Nanobody design against 5-carboxymethyl-2-hydroxymuconate isomerase

The target was 5-carboxymethyl-2-hydroxymuconate isomerase from the SAR116 cluster. The site lay mainly along one helix and the loop after it, with a further patch near the C-terminus.

Target sequence: MPHTDIKYTSDLEIDIKALMLAIESIILDLDPTAGVCKSRAMKIDEYHHSHINTELRMYATKERDIELINQLTTRVDQKTKSLMRSAAHVTVKLDFTPLPYLTGFFDPSDSN

Starting binder, a 112-residue nanobody: EVQLVESGGGLVQAGGSLRLSCVASGITADLYSAAWYRQPPGNERDWVATIFLDVLKYADSVKGRFTVSRDNAKNTLYLQMNSLEPEDTATYYCWDRLRSIWGQGTLVTVSS

Backbone model:
Amino acid sequence: MPHTDIKYTSDLEIDIKALMLAIESIILDLDPTAGVCKSRAMKIDEYHHSHINTELRMYATKERDIELINQLTTRVDQKTKSLMRSAAHVTVKLDFTPLPYLTGFFDPSDSN
Amino acid sequence: EVQLVESGGGLVQAGGSLRLSCVASGITADLYSAAWYRQPPGNERDWVATIFLDVLKYADSVKGRFTVSRDNAKNTLYLQMNSLEPEDTATYYCWDRLRSIWGQGTLVTVSS
Repeated sequence: MPHTDIKYTSDLEIDIKALMLAIESIILDLDPTAGVCKSRAMKIDEYHHSHINTELRMYATKERDIELINQLTTRVDQKTKSLMRSAAHVTVKLDFTPLPYLTGFFDPSDSN
Repeated sequence: EVQLVESGGGLVQAGGSLRLSCVASGITADLYSAAWYRQPPGNERDWVATIFLDVLKYADSVKGRFTVSRDNAKNTLYLQMNSLEPEDTATYYCWDRLRSIWGQGTLVTVSS
């Protein structure tokens, strides 16, 4: 279950919804068995230096090796830059989530 | 309560075709993010195909022969299987990626 956190400075004009969708598409292209990629973004009004910081978190698996990590971070970086209209620092980081980790989908209409 | 029901399995000769259906019931479910898996007799469940919006990915073993499609009005996911081989014999499952819900499966047997 990948998660994406995006923080970007308020001077940047960037289509964050397009970026979130592209990130999930990139993950699925590299690992088509990936679960739901939940994403969130925060526009930062008080900052030092213009930047956008994207942090991905996911489980470590045998299939998520160094080659996948390198392609994922590279493609997210490239896509981010393609959506940018002004100069800024761009950071893409991937972390692996250690156990214990509990996640799931909840629908209150499923209870009897 | 959301349930997935697969249908369309059966016995078919090698070289033949079948179309599997996966109908989602319950509250209006959007199957824009779903997958097909299969479990050959005595083996683990294998990934077959993934759909996410307009992104379609297929396992190498089925690429060019299988096609995933979706009918949003009927809340139904399809797997068109052409040029079937005996190695395609398995129970086929659909998976709602958004809710992590599995169907009960439909058996496909391909005879030589």

Residues are numbered sequentially along each chain, not by an antibody scheme. Every structure and effect described here was computed, not measured.

In the starting model, the binder's CDR2 lay along the target helix carrying L21, E24, S25, L28 and D29. Binder framework residue W47 rested on P32 and T33 in the target's following loop, while CDR3 reached the helix, that loop and target F105. Each round began from the best design so far.

Round 1. The change was F52W, in CDR2, where the phenylalanine lay against target E24, S25 and L28. It left predicted binding essentially unchanged and was not kept. The tryptophan also reached target L21, and the pose shifted, bringing binder E1, V2 and G26 to the target's C-terminal end. Binder W47, T50 and L53 each lost an interaction, so gains and losses may have cancelled.

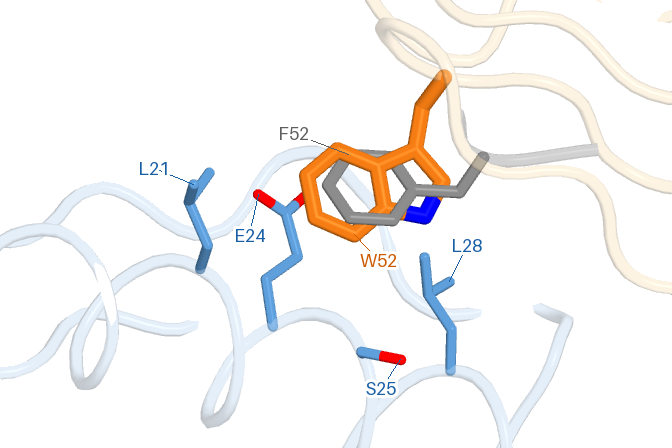
F52W beside target L21, E24, S25 and L28, with the old side chain gray, the new one orange and target residues blue, as in all close-ups. The close-ups each come from a single predicted structure, whose polar contacts are dashed; only those that persist from model to model count as bonds in the text.

Round 2. F52Y added a hydroxyl to the same ring on the target helix. Relative to the starting design, it seemed to disfavor complex formation in the prediction, and it was dropped. The variant could not be placed reliably on the target. One possibility is that the hydroxyl was costly to bury near target L28.

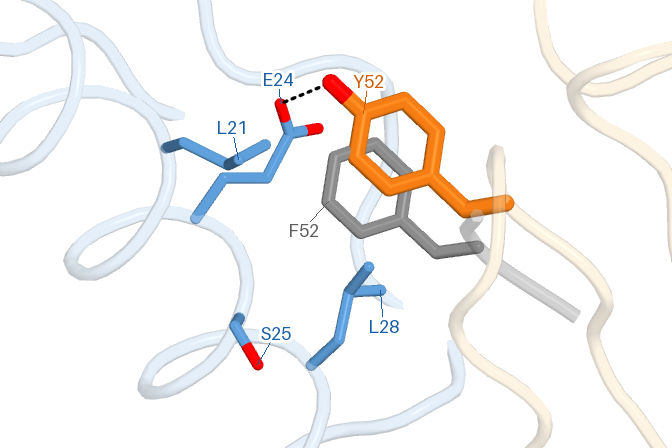
F52Y with target L21, E24, S25 and L28.

Round 3. F52L replaced that ring and came together with R97S in CDR3. Binder R97 had formed a salt bridge with target E24, leaned on L28 and V36, and hydrogen-bonded to the backbone of A34 and G35. Introducing the pair gave a decline in predicted binding, and neither was kept. No dependable pose emerged, and the loss could not be assigned to either change alone.

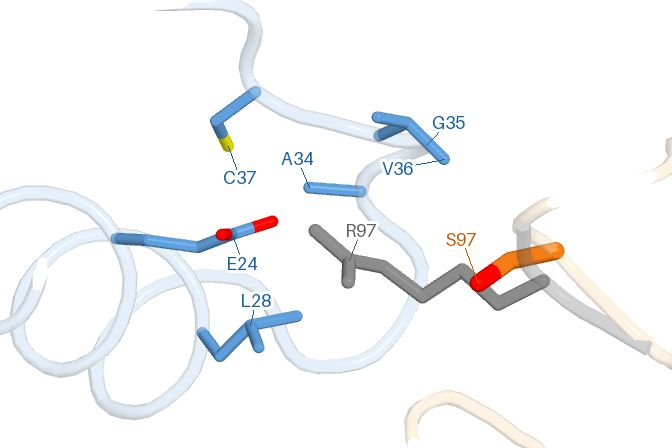
R97S overlaid on the earlier design's pose, with target E24, L28, A34, G35, V36 and C37.

Round 4. Here R97L was examined alone, replacing the arginine that linked target E24 to the loop backbone. Predicted binding was diminished by it, and R97 stayed. The model settled on no clear arrangement. Leucine offers hydrophobic surface but neither a charge nor side-chain hydrogen bonds, which probably accounted for the loss.

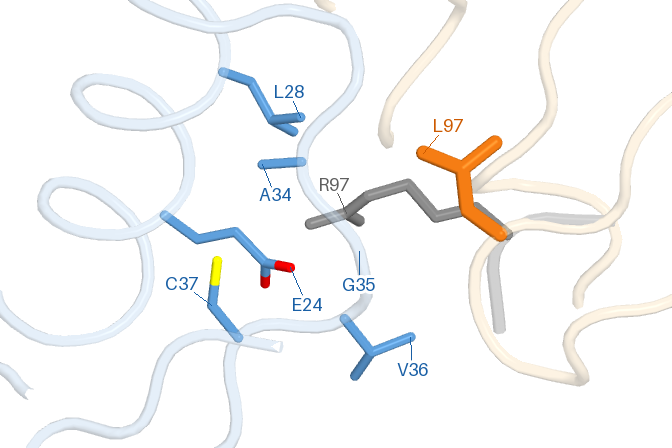
R97L overlaid on the earlier design's pose, with target E24, L28, A34, G35, V36 and C37.

Round 5. L53R changed a CDR2 leucine that touched target L21. Set against the starting design, the variant was predicted to bind more tightly, and it became the best design so far. The arginine still lay on L21, presumably through its aliphatic stem, and binder T50 now pressed against target P32. A small settling of CDR2 may have helped, though the contacts showed no role for the new charge.

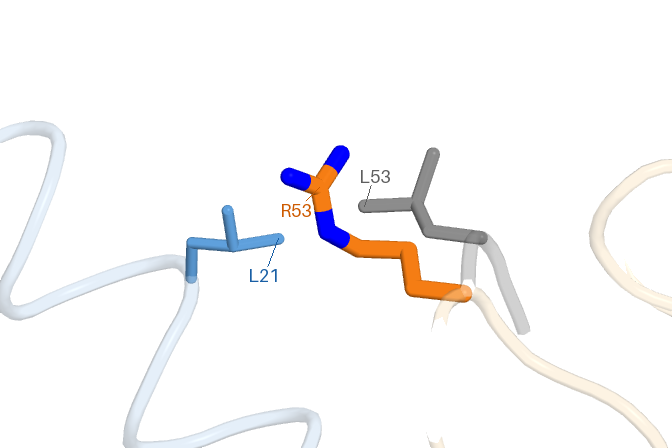
L53R next to target L21.

Round 6. S100M, at a CDR3 serine that only grazed target M1, was evaluated for its effect on binding, and the computed call was neutral. The methionine made contact with target M1 and G104, but that extra surface apparently added little in this design. The serine was retained.

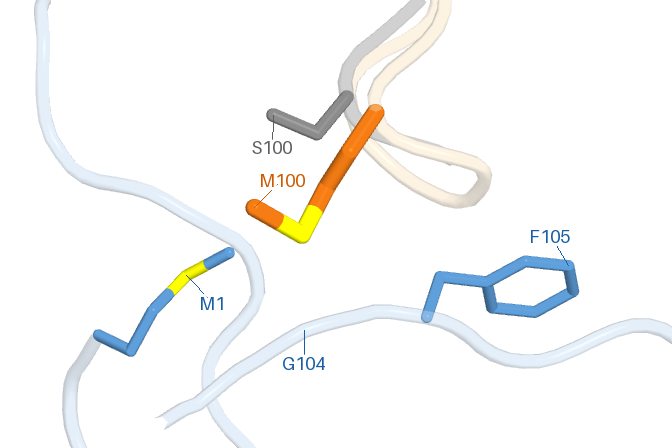
S100M with target M1, G104 and F105.

Round 7. R53Q put a shorter, uncharged side chain in place of the arginine resting on target L21. The change weakened predicted binding and was discarded. Glutamine touched L21 as well, so the contacts did not explain the difference.

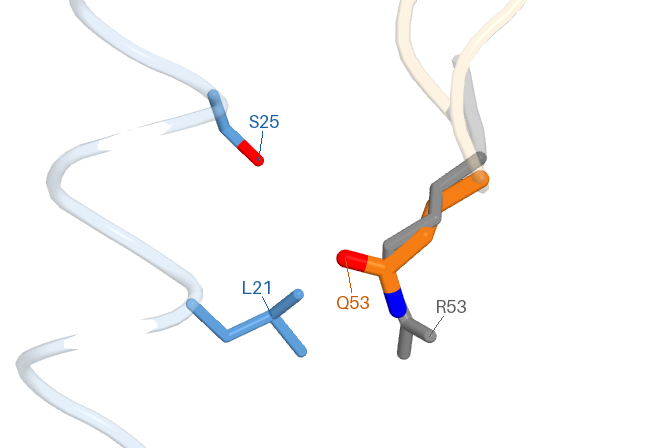
R53Q with target L21 and S25.

Round 8. R97Y replaced the arginine that paired with target E24, lay against L28 and G35, and donated hydrogen bonds to the loop backbone. Relative to the best design so far, it seemed to strongly disfavor the modelled complex and was rejected. No trustworthy pose was found. A rigid, neutral ring probably could not serve both the acid and the backbone carbonyls as a guanidinium group did.

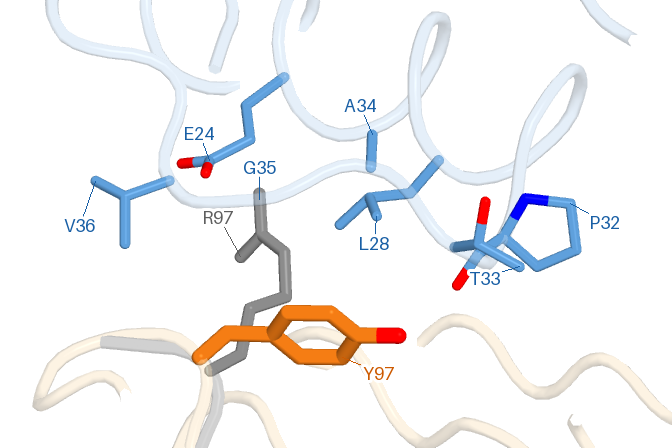
R97Y overlaid on the earlier design's pose, with target E24, L28, P32, T33, A34, G35 and V36.

Round 9. D54W in CDR2 was combined with S100I in CDR3. The aspartate had no consistent target partner, and the serine just brushed target M1. Together they brought a decline in predicted binding, and both were dropped. W54 found no lasting contact, whereas I100 met target M1, G104 and F105. Binder E1 also came close to the like-charged target D110. That repulsion may have contributed, but the effects of the two changes could not be separated.

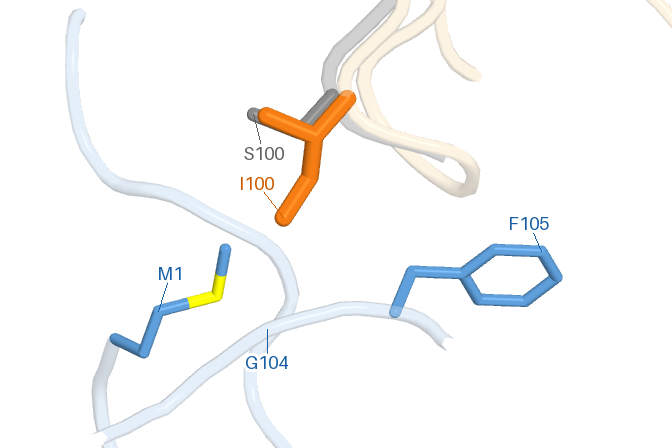
S100I with target M1, G104 and F105.

Round 10. V55L lengthened a CDR2 side chain that sat on target S25 and L28. Compared with the best design so far, the variant was expected to bind more tightly, and it was carried forward. The leucine kept L28 and touched D29 in place of S25. Its extra reach probably gave a better hydrophobic fit along the helix.

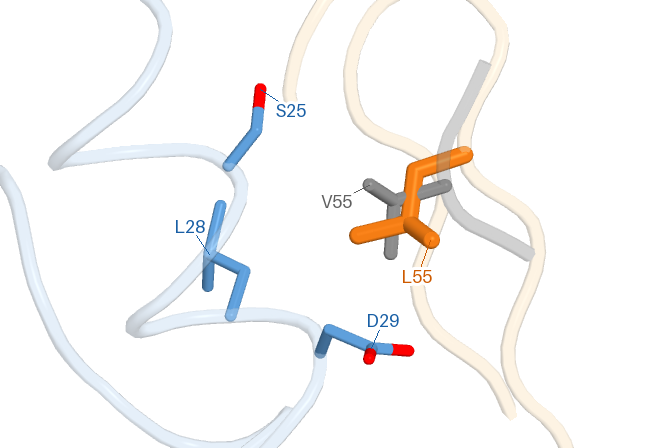
V55L with target S25, L28 and D29.

Round 11. L55K, at the leucine now covering target L28 and D29, was assessed next, and the predicted effect on binding was unfavorable. The lysine hydrogen-bonded to target S25 and formed a salt bridge with D29, but it left L28, and binder K57 lost its own bridge to D29. It appeared to give up hydrophobic contact while merely taking over a neighbour's partner. L55 stayed.

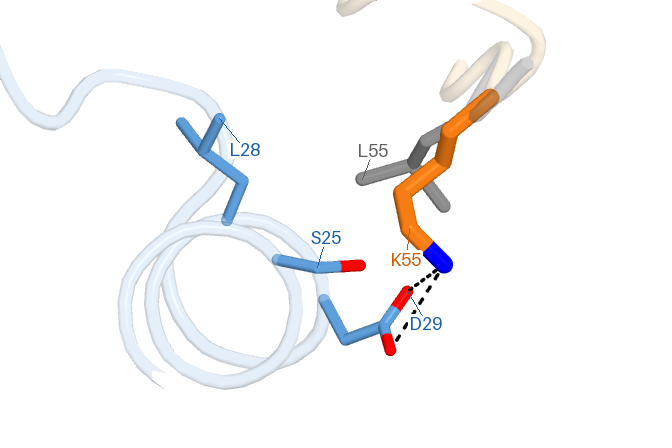
L55K with target S25, L28 and D29.

Round 12. R53L returned the arginine on target L21 to the original leucine, this time with binder L55 present. It left modelled binding about the same, and R53 was retained. The leucine only skimmed L21. The advantage of arginine in round 5 therefore seemed to depend on its surroundings, perhaps mattering less once position 55 was larger.

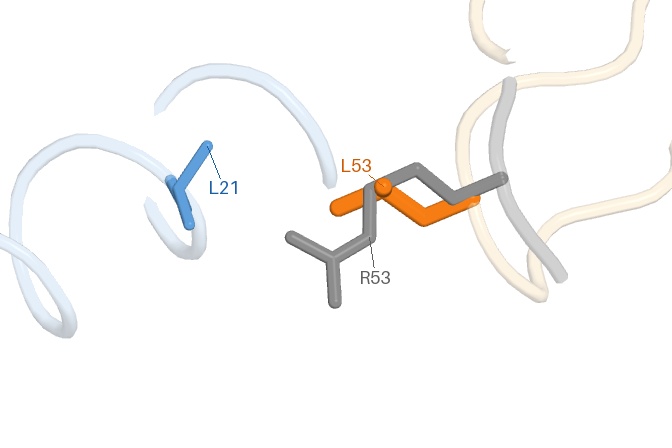
R53L next to target L21.

Round 13. L98R changed a CDR3 leucine in glancing contact with target V36 and F105. Relative to the best design so far, it seemed to leave predicted complex formation unaffected, and it was not adopted. The arginine touched those residues just as lightly, suggesting a position too peripheral for the difference in chemistry to count.

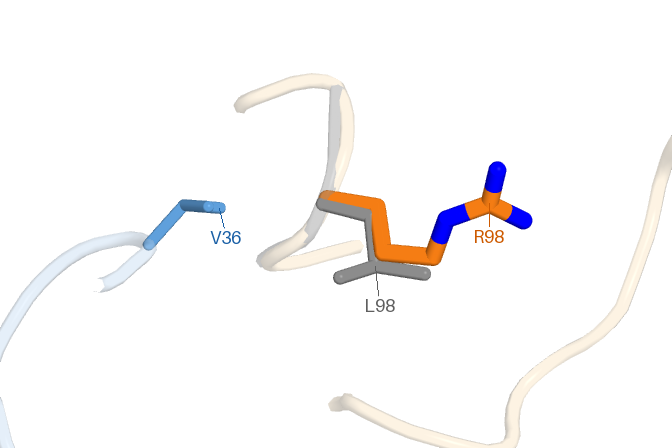
L98R near target V36.

Round 14. T50L in CDR2 was paired with S100M. The threonine had rested on target P32 and hydrogen-bonded to its backbone, while the serine had no stable contact in this design. Introducing both gave an improvement in predicted binding, and both were kept. L50 gave up the hydrogen bond but spanned target L28 and P32, and M100 lay against G104 and F105. Broader hydrophobic coverage was a plausible reason. S100M alone had been neutral in round 6, but on a different background, so neither change could be given sole credit.

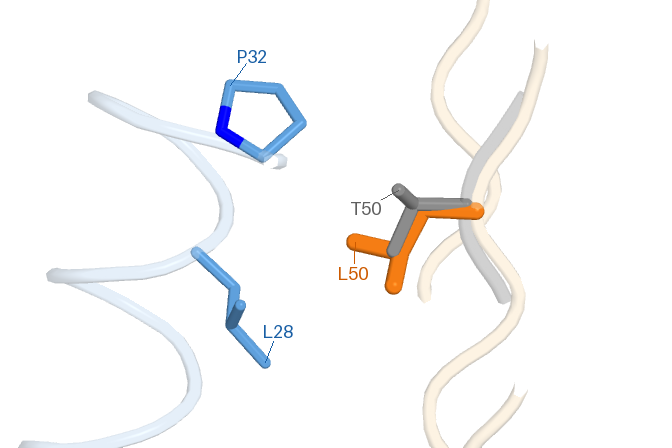
T50L with target L28 and P32.

Round 15. Here L56K was examined, at a CDR2 position with no regular target contact. Computed binding was essentially unaffected by it, and L56 remained. The lysine found no steady partner either, so this position probably lay outside the interface despite sitting between binder L55 and K57.

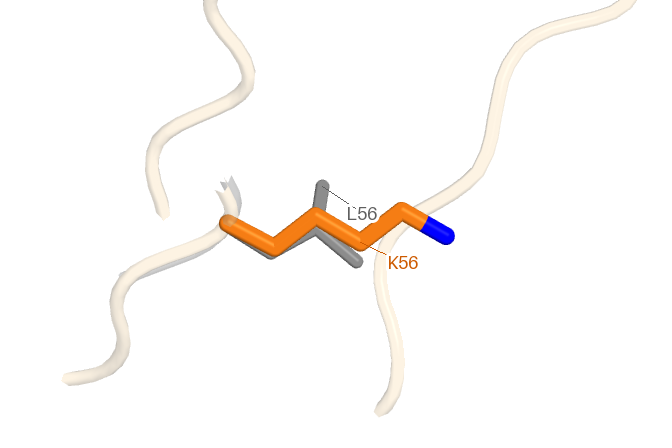
L56K, with no target residue close enough to be drawn.

Round 16. F52W was made again, with the phenylalanine still on target E24, S25 and L28 but now accompanied by binder L50, R53 and L55. The variant and the best design so far were predicted to bind about equally, so F52 stayed. Tryptophan covered the same residues, while binder L55 lost touch with target D29. The larger ring seemed to fit without adding anything useful.

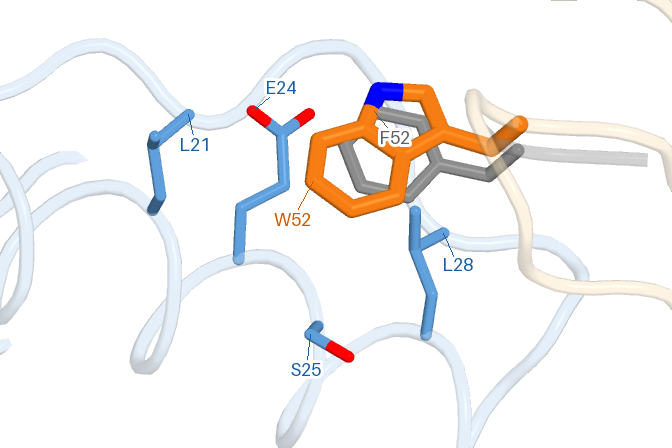
F52W with target L21, E24, S25 and L28.

Round 17. R53S and R97F together replaced the arginine on target L21 and the one joining target E24 to the backbone of A34 and G35. The computed call on binding was strongly unfavorable, and the pair was dropped. The variant had no convincing placement. Losing the polar interactions of R97 would fit rounds 4 and 8, although R53S may also have contributed.

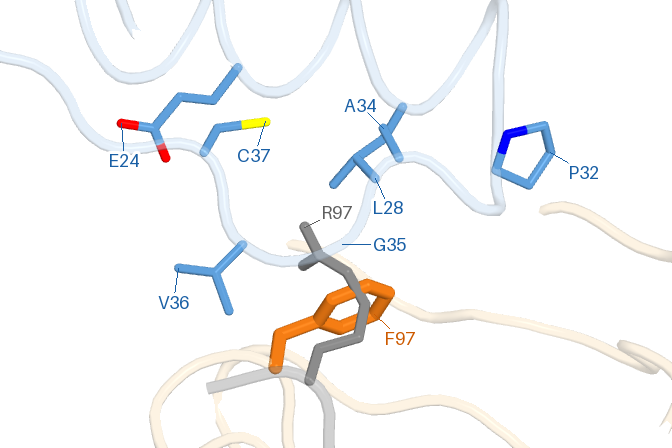
R97F overlaid on the earlier design's pose, with target E24, L28, P32, A34, G35, V36 and C37.

Round 18. M100W enlarged the CDR3 methionine lying on target G104 and F105. The change weakened predicted binding and was not kept. The tryptophan touched target M1, V36 and F105 but not G104, and binder R99 lost its contact with F105. The bulky ring may have crowded its neighbour away from that patch.

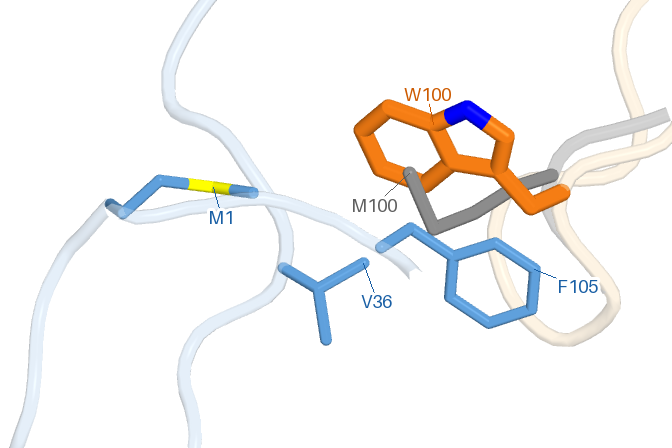
M100W with target M1, V36 and F105, the old binder overlaid on the new pose.

The best design overall came from round 14 and carried T50L, L53R, V55L and S100M. It was predicted to bind far better than the starting nanobody, with moderate confidence in the modelled interface.

Final sequence: EVQLVESGGGLVQAGGSLRLSCVASGITADLYSAAWYRQPPGNERDWVALIFRDLLKYADSVKGRFTVSRDNAKNTLYLQMNSLEPEDTATYYCWDRLRMIWGQGTLVTVSS

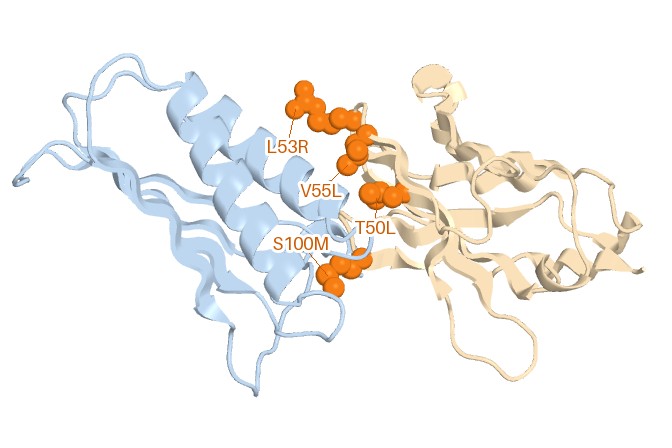
The whole final complex, with the target pale blue, the binder pale orange and the side chains that differ from the start as orange spheres.

The predictions favored, most clearly, arginine at binder position 97, where it joined target E24 to the backbone of A34 and G35. Every variant lacking it fared worse. They also favored a hydrophobic CDR2 surface around target L28 and P32, made of phenylalanine or tryptophan at 52, leucine at 55 and leucine at 50. The last was tested only together with methionine at 100, which covered target G104 and F105. Arginine at 53 suited target L21, though leucine did about as well once L55 was present. Binder W47 on target P32 and T33, K57 paired with D29, and R99 on F105 completed the interface but were never varied.

Positive charges at binder positions 56 and 98 made little predicted difference. The predictions argued against replacing R97, against tyrosine at 52 or glutamine at 53, against a lysine at 55 that could compete with K57, and against tryptophan at 100.